A tyrosine on a strand near the start of the target chain sat where two parts of the binder met: a helix lay against it, and a strand paired with its backbone. The target was a Sir2 family NAD-dependent deacetylase from Ligilactobacillus equi, and the design was a 77-residue minibinder. All the structures and shifts in binding described here were computed, and none was measured.

The target sequence: MVMYVTLDKKHVSHFHMVQHDRSVMYSLGDATLVHCIRPDGHYYQVRLGLDKSKDEVHGFYIEAGTFVAFESLGDSNAGFAQISFNFMAIGDNSLMMPNKNQLLQALPAPKNVIERLAIEG

The starting binder: MKKLRRILRKLAKLSLELMEKMDEEDPDSNDFIVIAVDPDPDDDDDEVRVTIPRFVVDPGNGGRARVVAEEEVVLTD

Predicted starting complex, target first:
């Protein structure tokens, strides 16, 4: 099973967490900036895309329990970014989407990123 | 290759249309749409069946998300 998410300038994928490992891949359109906060609070970014000169990768692996947000880089004429995941769990208890206050209290990650990309509540 | 790319562009268009509809219904919603595809490599049909779960977030319950609706759509090349 493959899951597809579409993003544009108005629609980001806000910080969320799943309790299983994910392969995340570029599909079509703009490159995607992936924001990751590990459970220990370590923050890193990955660019999903096709342009090696911009250090973009076609896909990468995200460890279970990582808080993840996606946003389109808006770097093409497509007007959208599309990414895919393999074997995403679908269920009431498999996805957590804490608000910015919950994340700011729980994680020592960059406050400006959390404030921009977490849900309000 | 060209068939898959066309299908994926149709998925993107569908997603954008659904997100715009959700914004019109409730612009403050935290709901989101994921398109699930189960490709069958043995299937010669021009049709692709997709499942579109709608997730909502319970603000009073630690930010748990749950599926409140699923829609099935058939896409053709």
């Amino acid at each position: 099973m493959v899951m597809y998410v579409t993003l544009d300038k108005k629609h980001v994928s806000h910080f969320h967490m799943v309790q299983h490992d994910r392969s995340v891949m570029y599909s079509l359109g703009d490159a995607t900036l992936v924001h990751c906060i590990r459970p220990d609070g370590h923050y890193y970014q990955v660019r999903l895309g096709l342009d090696k000169s911009k250090d973009e990768v076609h896909g990468f692996y995200i460890e279970a329990g990582t808080f993840v947000a996606f946003e389109s880089l808006g770097d093409s004429n497509a007007g959208f970014a599309q990414i895919s995941f393999n074997f995403m769990a679908i269920g009431d208890n498999s996805l957590m989407m804490p608000n910015k206050n919950q994340l700011l209290q729980a994680l020592p990650a960059p406050k400006n990123v959390i404030e921009r990309l977490a849900i309000e509540g | 290759m060209k068939k898959l790319r066309r299908i994926l562009r149709k998925l993107a268009k569908l997603s954008l249309e659904l997100m715009e509809k959700m914004d019109e219904e409730d612009p403050d919603s935290n709901d989101f749409i994921v398109i699930a595809v189960d490709p069958d490599p043995d299937d010669d049909d021009d049709e692709v069946r997709v499942t579109i779960p709608r997730f909502v977030v319970d603000p009073g319950n630690g930010g748990r998300a749950r599926v409140v609706a699923e829609e099935e759509v058939v896409l053709t090349d």

That tyrosine was Tyr4. The binder's helix ran past it toward target Thr6, Phe80 and His11. The binder's first strand paired with target Val2 and Tyr4, and its third with target Leu95 and Met97. This design served as the current lead until something outranked it.

Round one changed binder Leu8 to Tyr, and the ranking held about level. This helix position kept its contact with target Tyr4 and its backbone hydrogen bond to Gln82, but let go of Leu28. The ring offered no evident advantage, and leucine stayed.

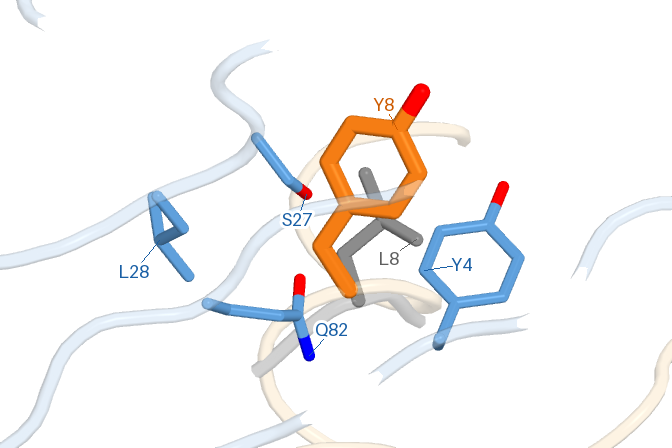
Binder Leu8 to Tyr near target Tyr4, Leu28 and Gln82, with the old side chain gray, the new one orange and target residues blue. Dashes in these pictures mark polar contacts in a single prediction; some don't hold up in repeat predictions, and the text doesn't count them.

Round two combined binder Leu8 to Thr, Ser15 to Thr and Asp38 to Asn, and came out far behind in the prediction. Leu8 and Ser15 had rested on target Tyr4 and Thr6 respectively, while Asp38, in a loop, had no regular partner. The variant could not be placed reliably. Two beta-branched threonines may have strained the helix, but no single substitution could be blamed.

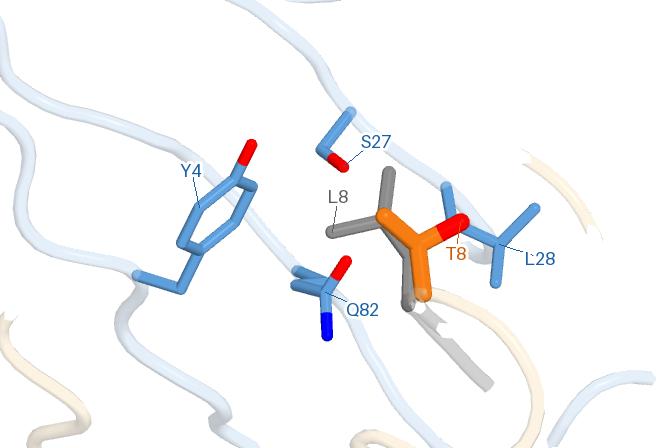
Binder Leu8 to Thr near target Tyr4, Leu28 and Gln82.

In round three, binder Leu11 to Tyr ranked lower. The leucine had reached from the helix to target Tyr4, and with tyrosine the modelled arrangement became uncertain. Perhaps the space was too tight for another ring.

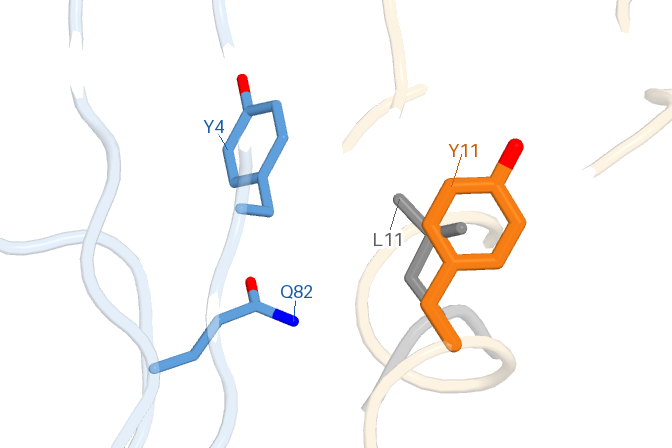
Binder Leu11 to Tyr beside target Tyr4 and Gln82.

Round four paired binder Phe32 to His with Phe55 to Leu, for roughly a tie. On the first strand, position 32 left target Met97 for Val5, Leu7, Val12 and Ser13, hydrogen bonding to the Val12 backbone. On the second, the smaller Leu55 only grazed target Leu95. Gains and losses may have cancelled, and neither substitution was kept.

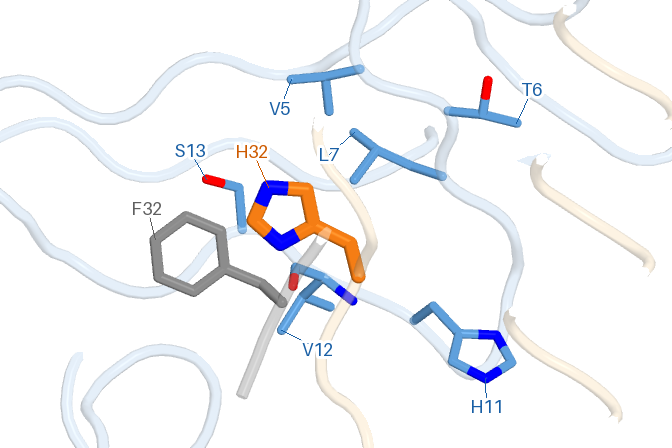
Binder Phe32 to His near target Val5, Leu7, Val12 and Ser13, with the old binder overlaid on the new pose.

Round five brought binder Asp23 to Lys, Asn30 to Pro and Arg66 to Leu, and scored below the current lead. Asp23 in the helix had hydrogen bonded to target His11, and Asn30 in a loop had touched target Ile119; Arg66 had no lasting contact. No dependable complex emerged, so disruption of those contacts was only a possible cause.

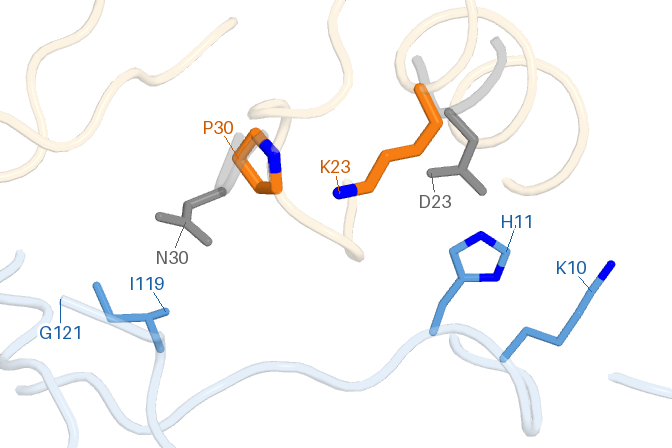
Binder Asp23 to Lys and Asn30 to Pro with target Lys10, His11 and Ile119.

Binder Leu16 to Phe, in round six, left the prediction essentially unchanged. From the helix, leucine had spanned target Thr6, Asp8 and Phe80, whereas phenylalanine met only Phe80. Binder Ser15 gained a hydrogen bond to target Thr6, possibly offsetting the lost packing. The starting design remained the current lead.

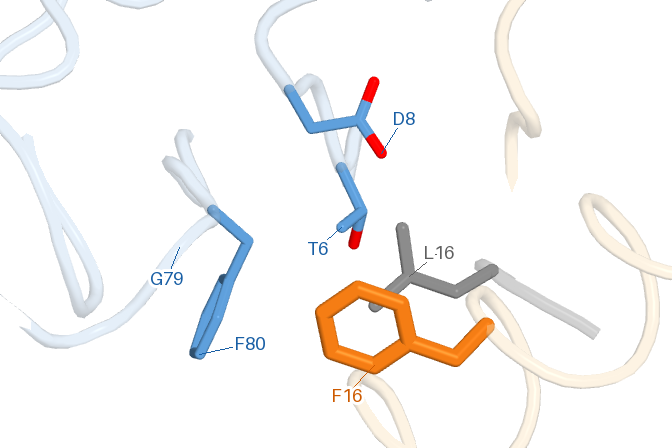
Binder Leu16 to Phe among target Thr6, Asp8 and Phe80.

Round seven changed binder Pro53 to Leu and came out far ahead in the prediction. Proline, on the second strand, had scarcely reached target Ile90, while leucine settled against it. A longer hydrophobic side chain probably covered that loop residue better, and restoring the backbone NH that proline lacks may also have helped the strand. This became the current lead.

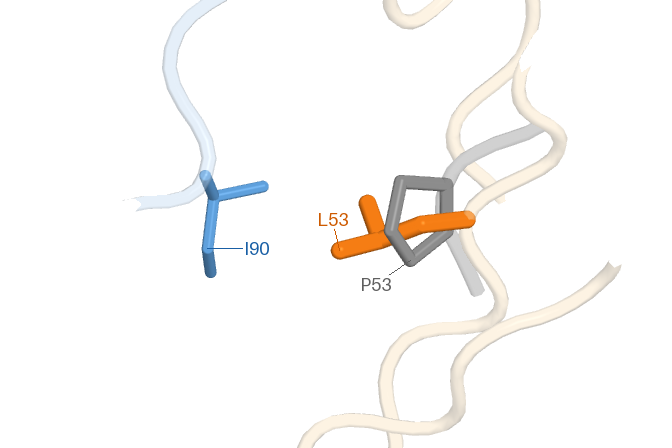
Binder Pro53 to Leu beside target Ile90.

Round eight tried binder Leu8 to Ser with Pro59 to Leu, and ranked about the same. Serine gave up the packing against target Tyr4 but preserved the backbone hydrogen bond to Gln82, while Leu59 reached from a binder loop to target Gly121. One contact may have paid for the other, and the pair was set aside.

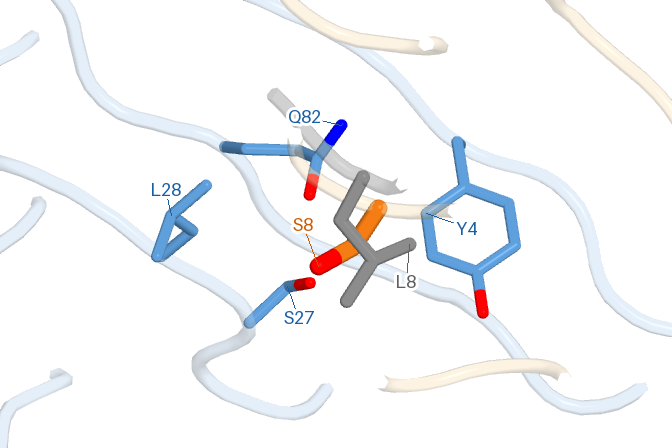
Binder Leu8 to Ser near target Tyr4, Leu28 and Gln82.

In round nine, binder Val34 to Glu and Ala65 to Val were together predicted to boost binding. On the first strand, glutamate lay against target Met3 and Val5 as valine had, presumably through its methylene groups. On the third, Val65 kept the backbone bond to target Leu95 and extended its packing to Met96, and valine generally suits a strand. Binder Ala36 also shifted from target Met1 to Phe87, and binder Leu53 picked up target Met3. The credit could not be divided, and both substitutions joined the current lead.

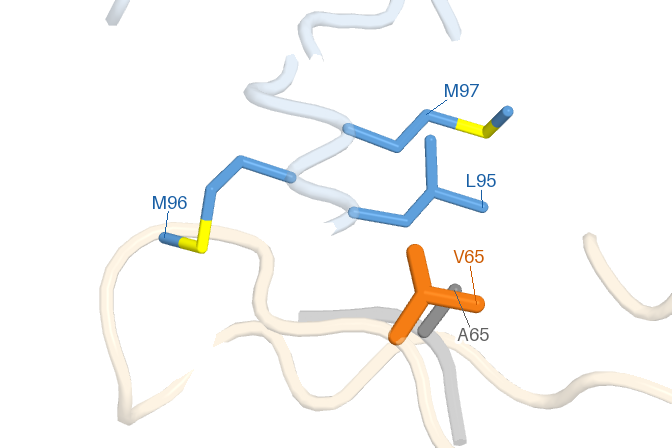
Binder Ala65 to Val alongside target Leu95, Met96 and Met97.

Round ten, binder Gly63 to Val with Arg64 to Ala, ranked lower. The third strand's pairing slipped: the backbone bond to target Met97 passed from binder position 63 to Gly62, and Ala64 now paired with target Leu95. Binder Leu53 also came away from target Ile90. A side chain at position 63 may not have fitted the earlier alignment, though the arginine's contacts with target Asn93 and Met96 vanished too.

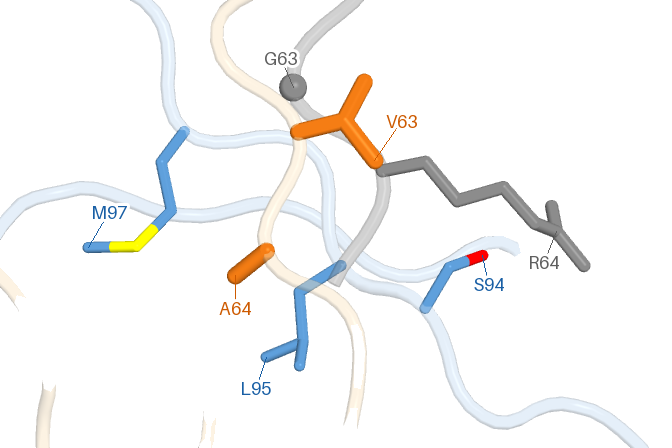
Binder Gly63 to Val and Arg64 to Ala near target Ser94, Leu95 and Met97, with the old binder overlaid on the new pose.

Round eleven made binder Glu20 to Ser, Asp23 to Ser and Val67 to Glu, a set predicted to diminish binding. The helix lost the Glu20 salt bridge to target Lys10 and the Asp23 hydrogen bond to target His11, which both short serines merely brushed. Position 67 lost a faint touch on target Gly91. Removing a negative charge from beside target Asp8 apparently did not compensate.

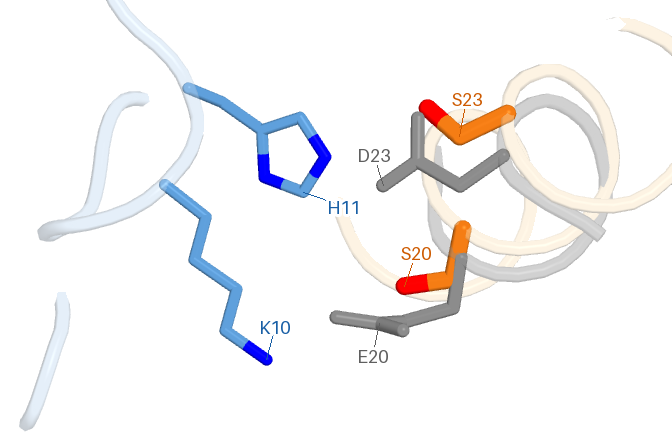
Binder Glu20 to Ser and Asp23 to Ser facing target Lys10 and His11.

With binder Arg9 to Asn and Phe55 to Val, round twelve scored below the current lead. Asn9 in the helix made fuller contact with target Leu28, but Val55 lost even the phenylalanine's light touch on target Met3. Binder Leu53 left target Ile90, and binder Val65 lost its backbone bond to target Leu95, so the large ring may have been supporting its neighbours.

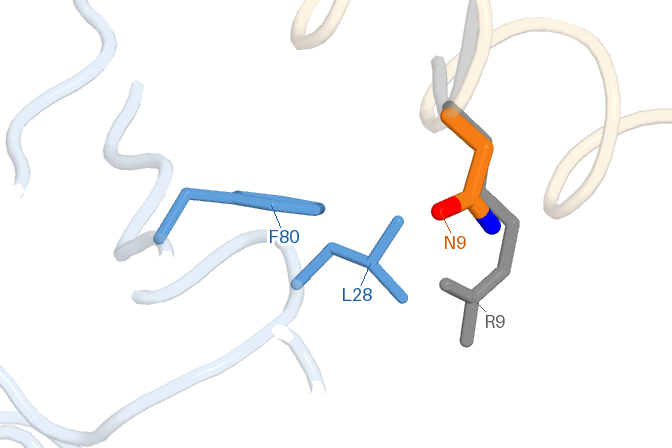
Binder Arg9 to Asn near target Leu28 and Phe80.

Round thirteen joined binder Arg5 to Glu with Gly63 to Asp, and came out behind in the prediction. Glu5 settled onto target Leu28, but position 63 again surrendered its bond with target Met97 to binder Gly62. The packing on target Ile90 and the backbone bond to Leu95 went too. The repeated slip suggested a preference for glycine here, although position 63 had never changed alone.

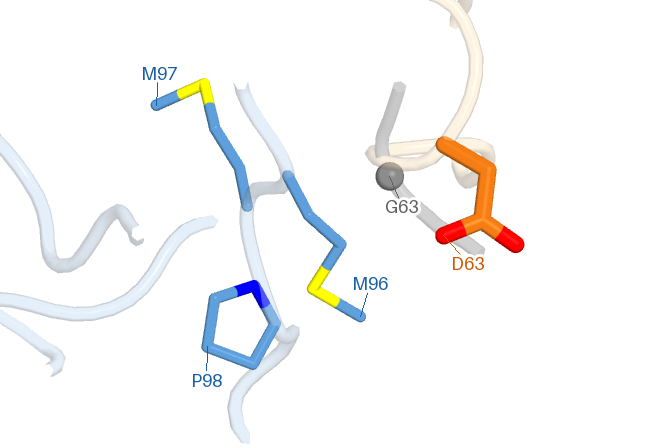
Binder Gly63 to Asp beside target Met96, Met97 and Pro98.

In round fourteen, binder Ala12 to Asn ranked lower. The asparagine kept alanine's contact with target Phe80 and added hydrogen bonds to Thr6 and Gln82. Farther along the helix, however, Leu16 parted from target Phe80 and Glu20 from target Lys10. The new bonds perhaps failed to repay those losses and the cost of stripping water from an amide.

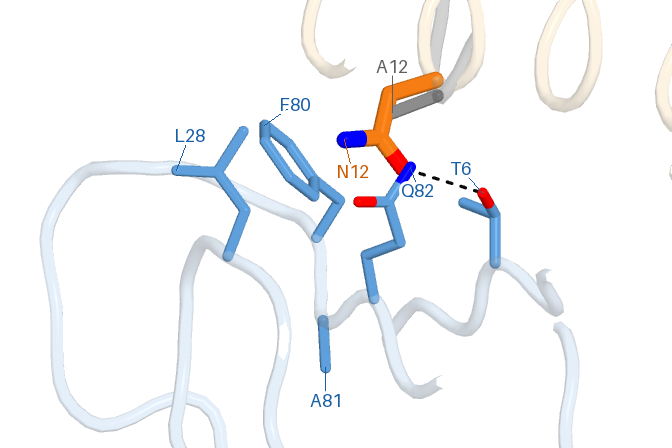
Binder Ala12 to Asn among target Thr6, Phe80 and Gln82.

Round fifteen introduced binder Arg5 to Gln, Asp23 to Glu and Arg64 to Lys, and finished about even. Gln5 leaned on target Leu28, Glu23 preserved the hydrogen bond to target His11, and Lys64 held target Met96 while releasing Asn93. Similar chemistry seemed to do similar work, and the current lead stood.

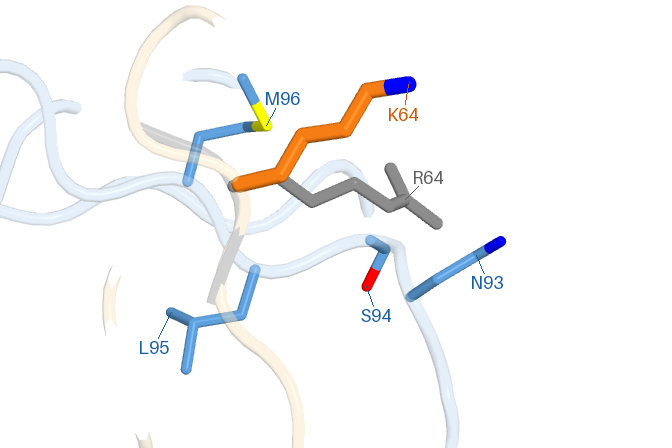
Binder Arg64 to Lys near target Asn93 and Met96.

Round sixteen combined binder Leu11 to Ile, Ser15 to Asn and Asp45 to Ala, and scored above the current lead. Isoleucine maintained the contact with target Tyr4, and Asn15 added a hydrogen bond to the existing packing on target Thr6, whose hydroxyl suits an amide partner. Loop position 45 had no stable contact before or after. Elsewhere, binder Asp40 met target Val2 and binder Phe55 met target Leu95. The new hydrogen bond was a plausible contributor but was not isolated, and all three substitutions were carried forward.

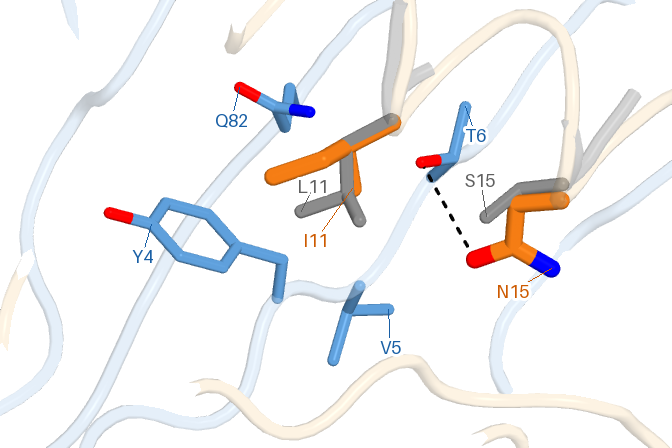
Binder Leu11 to Ile and Ser15 to Asn with target Tyr4, Thr6 and Gln82.

Round seventeen, binder Met19 to Gln with Arg49 to Glu, made little difference to the ranking. Gln19 in the helix lay against target His11 just as methionine had, and position 49 on the second strand still had no regular partner. Neither was adopted.

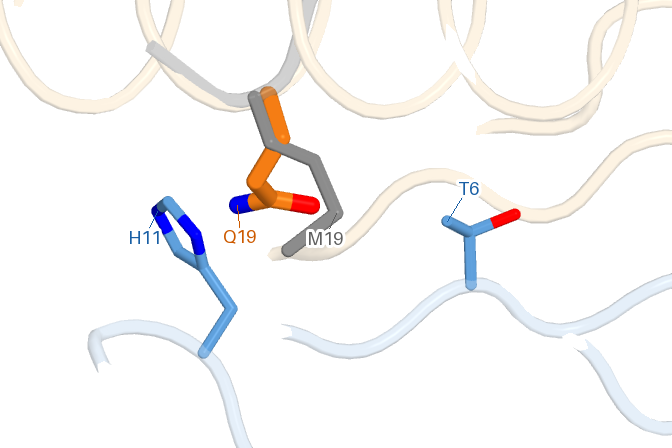
Binder Met19 to Gln near target Thr6 and His11.

The best design was therefore the one from round sixteen, which ranked far higher than the start and had a confidently predicted interface. It carried Pro53 to Leu, Val34 to Glu, Ala65 to Val, Leu11 to Ile, Ser15 to Asn and Asp45 to Ala.

Its sequence: MKKLRRILRKIAKLNLELMEKMDEEDPDSNDFIEIAVDPDPDDDADEVRVTILRFVVDPGNGGRVRVVAEEEVVLTD

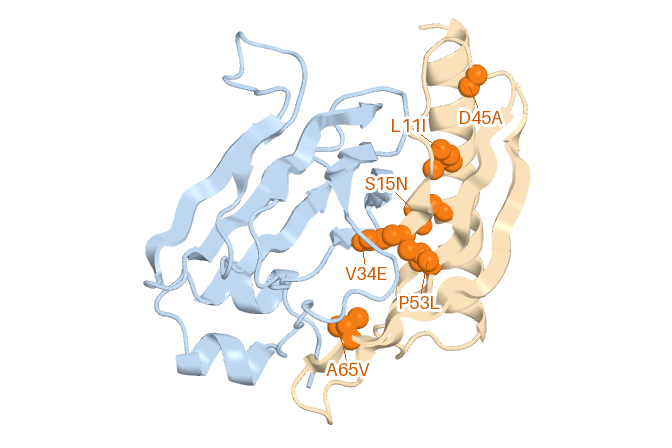
The whole final complex, with the target pale blue, the binder pale orange and side chains that differ from the start as orange spheres.

So what did this target want from a binder? The predictions favored backbone pairing, from binder Ile35 and Val37 to target Tyr4 and Val2 and from binder Gly63 to target Met97, backed by hydrophobic packing. The clearest preference was for leucine at binder position 53, against target Ile90. With less certainty, because they changed in groups, the predictions also favored binder Val65 and Phe55 over target Leu95.

Along the binder's helix, they favored an aliphatic residue at 11 against target Tyr4, a small one at 12 against Phe80, an amide at 15 for Thr6 and an acid at 23 for His11. Binder positions 8, 16 and 19 tolerated some variety. The things to avoid in the binder were tyrosine at 11 and asparagine at 12 and, more tentatively, threonines at both 8 and 15, serines at both 20 and 23, valine at 55, and valine or aspartate in place of Gly63.